User: How can a binder cover a patch of leucines and phenylalanines while also suiting the acidic and basic side chains around it? That is the problem at this mostly helical site on RpoE, an RNA polymerase sigma factor from Myxococcota.

Target: MKQAARELLLPRSLTDADLVAAIGTGDLSGLGVLFDRHGSDVRRLLLRLGAGQVDVDDLVQQTFLDLLRSAHRFRQGAPVRPWLFGLAAMVRRRHRRALRRMIDHLRVWALEQDDSHAPPPSEAVERSAFARRAQRALEGLSAKKREAFVLVVLEGLSGEEAAAALDIPVMTVWTRLHYARAELRDALASENA

Starting minibinder, 87 residues: MTWREIKREYDRVAARARRRLRRVLRRRDRDPEETAVGVFQIWLSIRRFRRELDRRMIAAGVPEEVRERAQLEIAKFRFRIFRAYRR

This is the structural model for those sequences.
Amino acid sequence: MKQAARELLLPRSLTDADLVAAIGTGDLSGLGVLFDRHGSDVRRLLLRLGAGQVDVDDLVQQTFLDLLRSAHRFRQGAPVRPWLFGLAAMVRRRHRRALRRMIDHLRVWALEQDDSHAPPPSEAVERSAFARRAQRALEGLSAKKREAFVLVVLEGLSGEEAAAALDIPVMTVWTRLHYARAELRDALASENA
Amino acid sequence: MTWREIKREYDRVAARARRRLRRVLRRRDRDPEETAVGVFQIWLSIRRFRRELDRRMIAAGVPEEVRERAQLEIAKFRFRIFRAYRR
Repeated sequence: MKQAARELLLPRSLTDADLVAAIGTGDLSGLGVLFDRHGSDVRRLLLRLGAGQVDVDDLVQQTFLDLLRSAHRFRQGAPVRPWLFGLAAMVRRRHRRALRRMIDHLRVWALEQDDSHAPPPSEAVERSAFARRAQRALEGLSAKKREAFVLVVLEGLSGEEAAAALDIPVMTVWTRLHYARAELRDALASENA
Repeated sequence: MTWREIKREYDRVAARARRRLRRVLRRRDRDPEETAVGVFQIWLSIRRFRRELDRRMIAAGVPEEVRERAQLEIAKFRFRIFRAYRR
């Protein structure tokens, strides 16, 4: 009883970097700890990047599968949270491209038929009037501008951390962020709606 | 939902998870990366079941010490899932 409880607690005392290193050498117990520590943050990030409620939990799972596949390549000393957010952003991009291709195929198929062709629109996330305006304004940004804004402004990464997460030059992060801020400012200031 | 129904469901889920785990582990030497993916997917399925089971036990009025014991047993099983990959 006490021995079993102690075994369950030992991985929980390790740093994120130690857990990733252990995963890279074949000790998967750290994966569960990382999932429990960061799963909700990854979920929030994916939703802020535009993932639908129906898809988001699968994308969280895919993010941690990508962590498992990438752990052996993790650079020692790099912060884990920005790296993990980079994995999530890549999972989101792959999913968005795959979904776009599927919708395009359905559109072509439907045009060859006499029946209705478009699937219903996705449900919007709704919590309060301001939250709806903010989410709509984020959805109005291009995917690239949204990524930069979400990582730096909402999730608190430095420009360099966001650049590493997105695999782009830091100057590109600042350029995207500049235009993202301007567009959001305009969208949130335009009449009270 | 009765306690007996909840326990029977857990026993079936655990048995199925052990069968899946045996199948996944047979490929470990040939494809260790794919095996690790399969192990993690089994771990996630048990995590989802644990959370749903806890909600149902609370709704059914199962006493707290019984719920805690069940959660500890499931936590030990989930930990052993990961340990099984390592040999």

Advisor: The binder approaches it with its second and third helices. Helix 2 lays Phe40, Trp43 and Leu44 across the hydrophobic patch, while helix 3 reaches the target's N-terminal helix and the loop holding its Gly26 and Asp27. Every structure and binding outcome here is computed, and none is measured.

User: Which way does A36V shift affinity?

Advisor: Downward, by prediction. Binder Ala36 rests against target Leu28 and Leu68, and valine reaches the same residues, while binder Phe82 shifts from target Gly32 to Leu31. The branched side chain may be too bulky here. The start remains the working design.

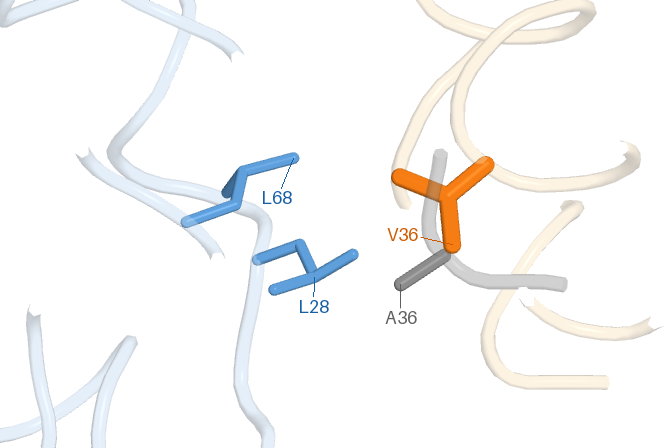
A36V beside target Leu28 and Leu68, with the old side chain gray, the new one orange and target residues blue. Here and below, any dashes link polar atoms that lie close in one sampled model; the discussion ignores those that don't recur across predictions.

User: Is V37I+F82L affinity-enhancing, affinity-reducing or neutral?

Advisor: Neutral, as modelled. Binder Ile37 meets target Leu65 as valine does. Binder Leu82 retains target Leu28 and Ser29 but gives up Gly32. The edits could each be harmless or could cancel, and neither is kept.

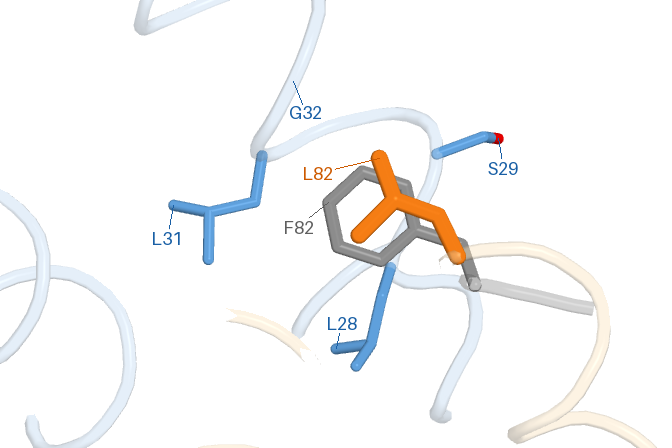
F82L with target Leu28, Ser29, Leu31 and Gly32.

User: Would A75M outcompete the working design?

Advisor: No, it is expected to lose. Binder Ala75 only grazes target Leu8, and with methionine the complex cannot be placed reliably. There may be too little room for a long side chain, though no contacts are available to confirm that. Alanine stays.

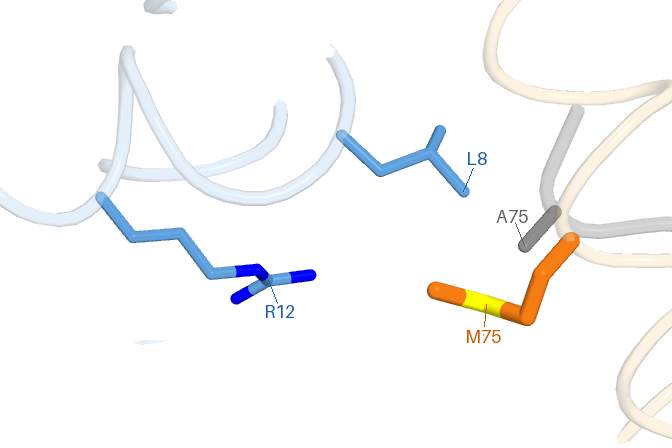
A75M with target Leu8 and Arg12.

User: Rank R47N+F79Q against the working design.

Advisor: The mutant is predicted to bind more strongly. Binder Arg47 lies against target Phe35 and pairs with Asp36, whereas Asn47 just brushes Phe35. Binder Phe79 covers target Glu7 and Leu8, whereas Gln79 hardly reaches Leu8. Binder Glu33 also leaves target Arg69.

Against those losses, binder Arg78 now forms a salt bridge with target Asp36. It may be the better-placed partner for that acid, but neither edit can be credited alone. Both enter the working design.

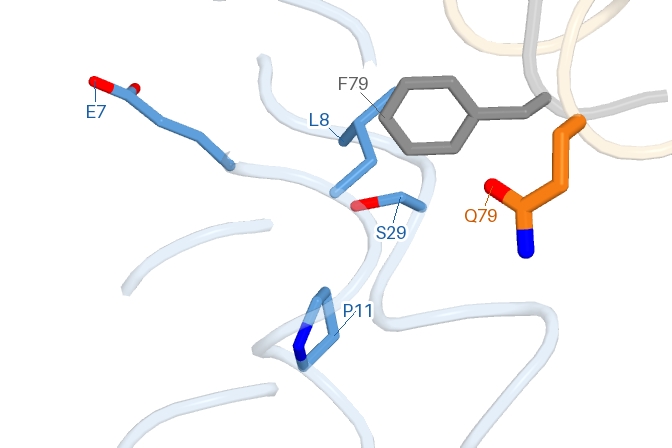
F79Q with target Glu7, Leu8, Pro11 and Ser29.

User: Is binding gained or reduced with R83K?

Advisor: Neither; computed binding is about the same. Binder Arg83 skims target Leu8, while lysine settles against target Glu7 in a salt bridge. An ion pair may do little more than repay the cost of taking its charges from water. Arginine is retained.

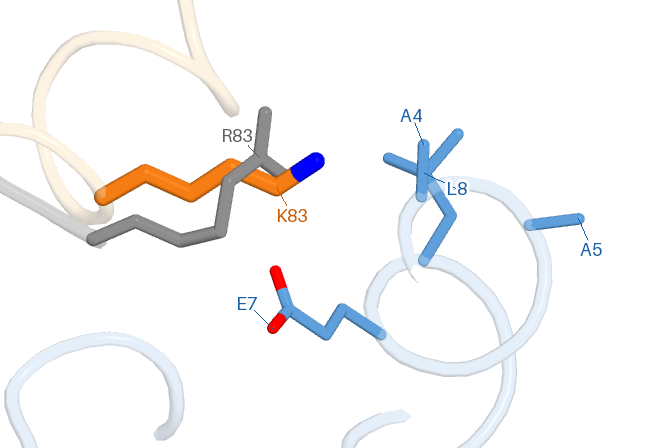
R83K with target Ala4, Ala5, Glu7 and Leu8.

User: What would you expect F82L alone to do to binding?

Advisor: Strengthen it, according to the prediction. Binder Leu82 again holds target Leu28 and Ser29 without the ring's contact with Gly32, so a smaller hydrophobic group may fit more comfortably against this helix. The earlier neutral mutant includes V37I and lacks R47N+F79Q, and either difference could matter. F82L is carried forward.

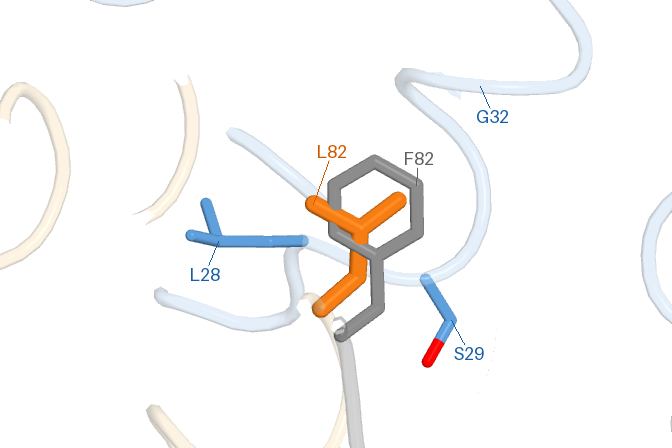
F82L with target Leu28, Ser29 and Gly32.

User: In which direction does A36L+F40V move affinity?

Advisor: Predicted affinity drops sharply. In the working design, binder Ala36 sits against target Leu28 and Leu68, and binder Phe40 against target Leu31, Phe64 and Leu65. The mutant has no dependable bound arrangement. Crowding at 36 and a cavity at 40 are both plausible, but their effects cannot be separated. Both edits are dropped.

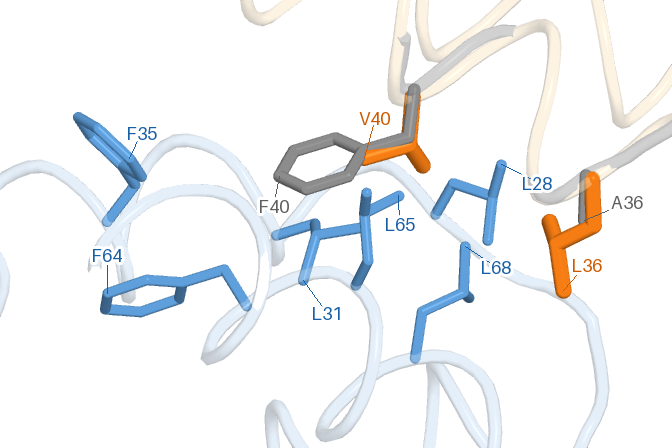
A36L+F40V laid onto the earlier design's pose, with target Leu28, Leu31, Phe35, Phe64, Leu65 and Leu68.

User: How would you classify Q41K+K76V?

Advisor: As affinity-enhancing, in the model. Binder Gln41 scarcely meets target Leu65, but lysine lies against it, presumably using its hydrocarbon stem. Binder Lys76 contacts target Leu8 at this stage, and valine covers both Ala4 and Leu8. Binder Gln79 also gains a hydrogen bond to the backbone of target Ser29. Better nonpolar packing from either helix could contribute, and the pair joins the working design.

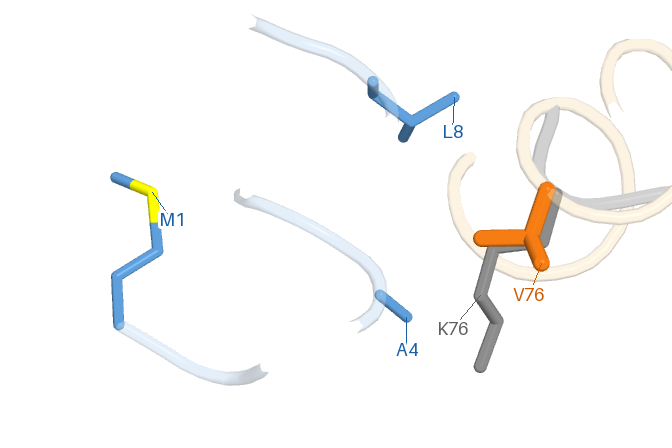
K76V with target Met1, Ala4 and Leu8.

User: Would V37L+W43Y beat the working design for the target?

Advisor: No, it is predicted to lose by a wide margin. Binder Val37 now touches target Arg69, and leucine adds Leu65 and Leu68. Binder Trp43 spans target Gly32 and Phe35; tyrosine stays on Gly32 and hydrogen-bonds to its backbone, but loses Phe35. The working design's salt bridge from binder Glu34 to target Arg69 also disappears. The new contacts apparently fail to make up for the losses, and neither edit is kept.

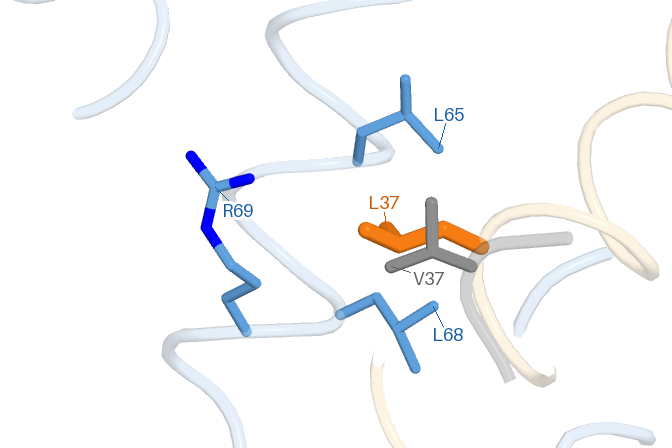
V37L with target Leu65, Leu68 and Arg69.

User: Which binds more strongly, V37I or the working design?

Advisor: Neither; they are modelled as roughly equivalent. Binder Ile37 keeps valine's contact with target Arg69. Binder Phe40 gains target Leu68, while binder Glu34 loses its salt bridge, suggesting that this bridge is dispensable or easily offset. Valine stays.

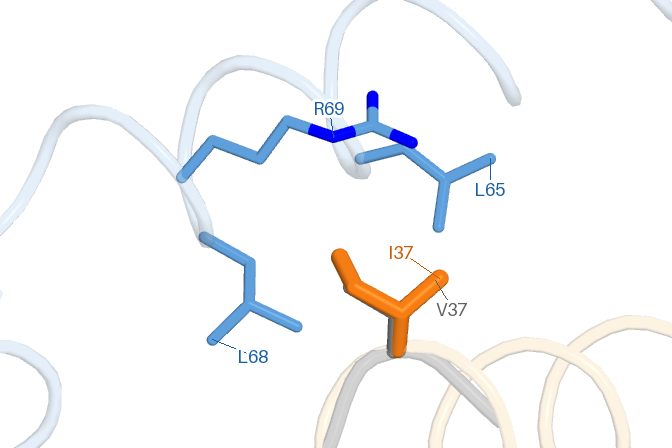
V37I, with the old binder laid onto the new pose, beside target Leu65, Leu68 and Arg69.

User: Does R78F gain or lose binding?

Advisor: Predicted binding is greatly reduced. Binder Arg78 pairs with target Asp36, despite lying near the like charge of target Arg12. Phenylalanine would remove that repulsion along with the salt bridge, and the mutant has no reliable placement. The likely inference is that the bridge matters more, so arginine remains.

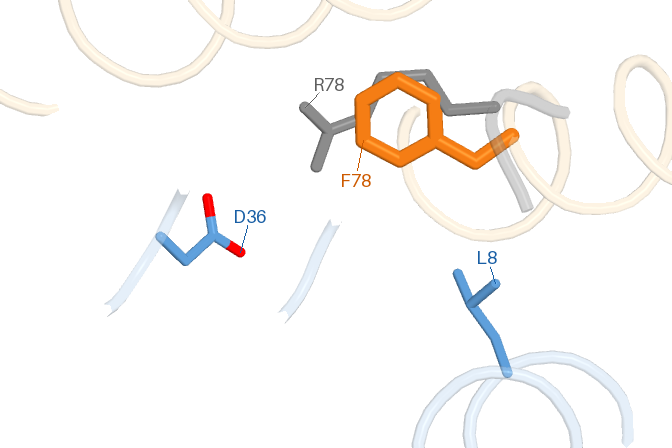
R78F with target Leu8 and Asp36.

User: What should W43Y+L44E do to binding, if anything?

Advisor: It is expected to weaken it severely. Binder Tyr43 keeps tryptophan's contacts with target Gly32 and Phe35 this time, and hydrogen-bonds to Asp36 and the Gly32 backbone. Binder Leu44 rests on target Phe35 and Gln61; glutamate keeps the former and hydrogen-bonds to the latter. Among other shifts, the binder's Glu34 salt bridge and Gln79 hydrogen bond are lost.

Placing a carboxylate against a hydrophobic patch may cost more than the new bonds return. Tyrosine is also suspect, since both mutants carrying it fare badly, but it is never tested alone. The working design is unchanged.

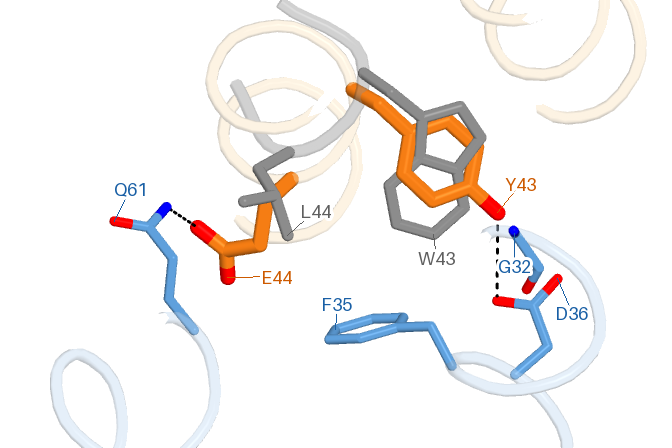
W43Y+L44E with target Gly32, Phe35, Asp36 and Gln61.

User: Predict how Y85L shifts affinity.

Advisor: Steeply downward, as computed. Binder Tyr85 reaches both Gly26 in the target's loop and Leu28, while leucine reaches only Leu28. Binder Ala36 also comes away from target Leu28 and Leu68, although binder Glu33 gains a salt bridge to target Arg69. The ring may help seat both helices, and it stays.

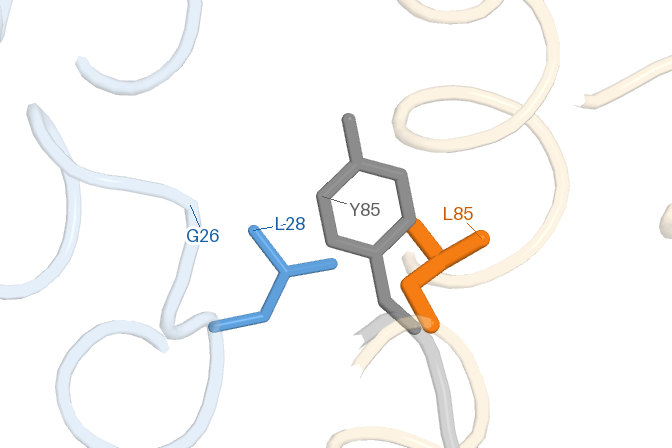
Y85L with target Gly26 and Leu28.

User: Does E34D+F40Y count as enhancing, reducing or neutral?

Advisor: Affinity-reducing, by prediction. The shorter binder Asp34 loses the bridge to target Arg69 and finds no steady partner. Binder Tyr40 keeps target Leu31, Phe64 and Leu65 and adds a hydrogen bond to the Gln61 backbone. However, binder Ala36 leaves target Leu28, and binder Lys41 leaves target Leu65. Accommodating the hydroxyl may displace the helix. Neither edit is adopted.

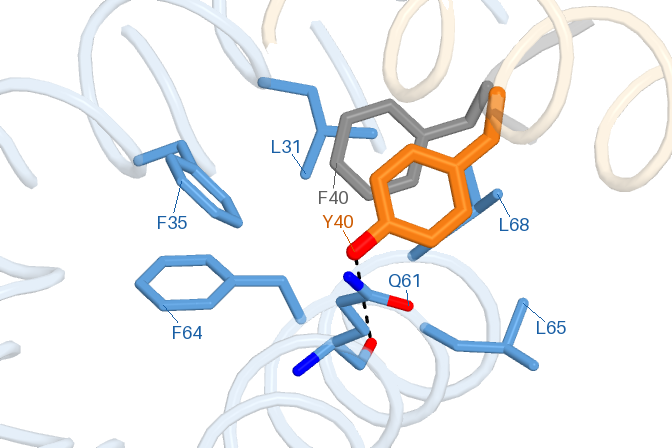
F40Y with target Leu31, Phe35, Gln61, Phe64, Leu65 and Leu68.

User: Would E34D+R83N outcompete the working design?

Advisor: Plausibly not; the predictions have them evenly matched. Binder Asp34 again loses target Arg69. Binder Arg83 by now hydrogen-bonds to the backbone of target Glu7, while asparagine only brushes Glu7 and Ser29. Both polar contacts seem expendable, which points to F40Y as the likelier liability in the previous mutant. The working design stands.

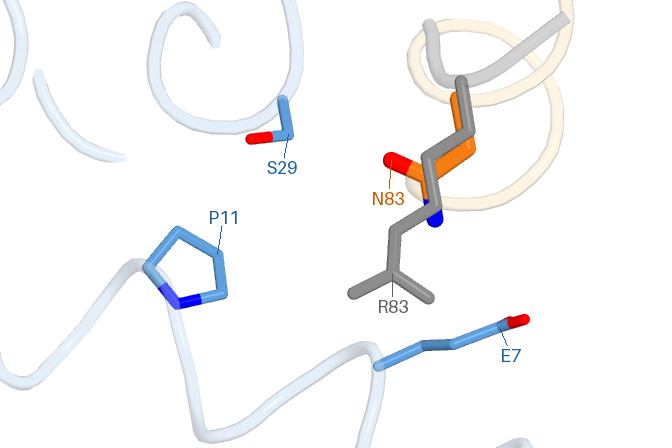
R83N with target Glu7, Pro11 and Ser29.

User: Which design comes out best overall?

Advisor: The one carrying Q41K+R47N+K76V+F79Q+F82L. It is predicted to bind far better than the start, with a confidently modelled interface.

Final sequence: MTWREIKREYDRVAARARRRLRRVLRRRDRDPEETAVGVFKIWLSINRFRRELDRRMIAAGVPEEVRERAQLEIAVFRQRILRAYRR

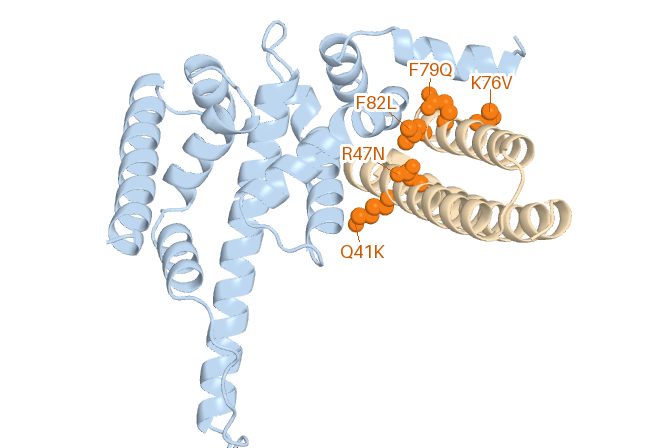
The whole final complex, with the target pale blue, the binder pale orange and side chains that differ from the start as orange spheres.

User: What does this target want from a binder?

Advisor: The predictions favor a nonpolar center on binder helix 2: Phe40 against target Leu31, Phe64 and Leu65, with binder Trp43 and Leu44 on target Phe35. On helix 3, they favor Arg78 as the partner for target Asp36, Tyr85 reaching the target's loop, and leucine over phenylalanine at 82. Binder Lys41 with Val76, and Asn47 with Gln79, are supported as pairs.

Binder positions 36 and 75 do better as small alanines, 37 accepts valine or isoleucine, and 34 and 83 tolerate the polar replacements tried. The predictions argue against enlarging those alanines, removing the charge at 78 or losing the ring at 85. Less certainly, because the edits come in pairs, they also argue against shrinking 40 or adding polar groups at 40, 43 and 44, even when those groups make new hydrogen bonds.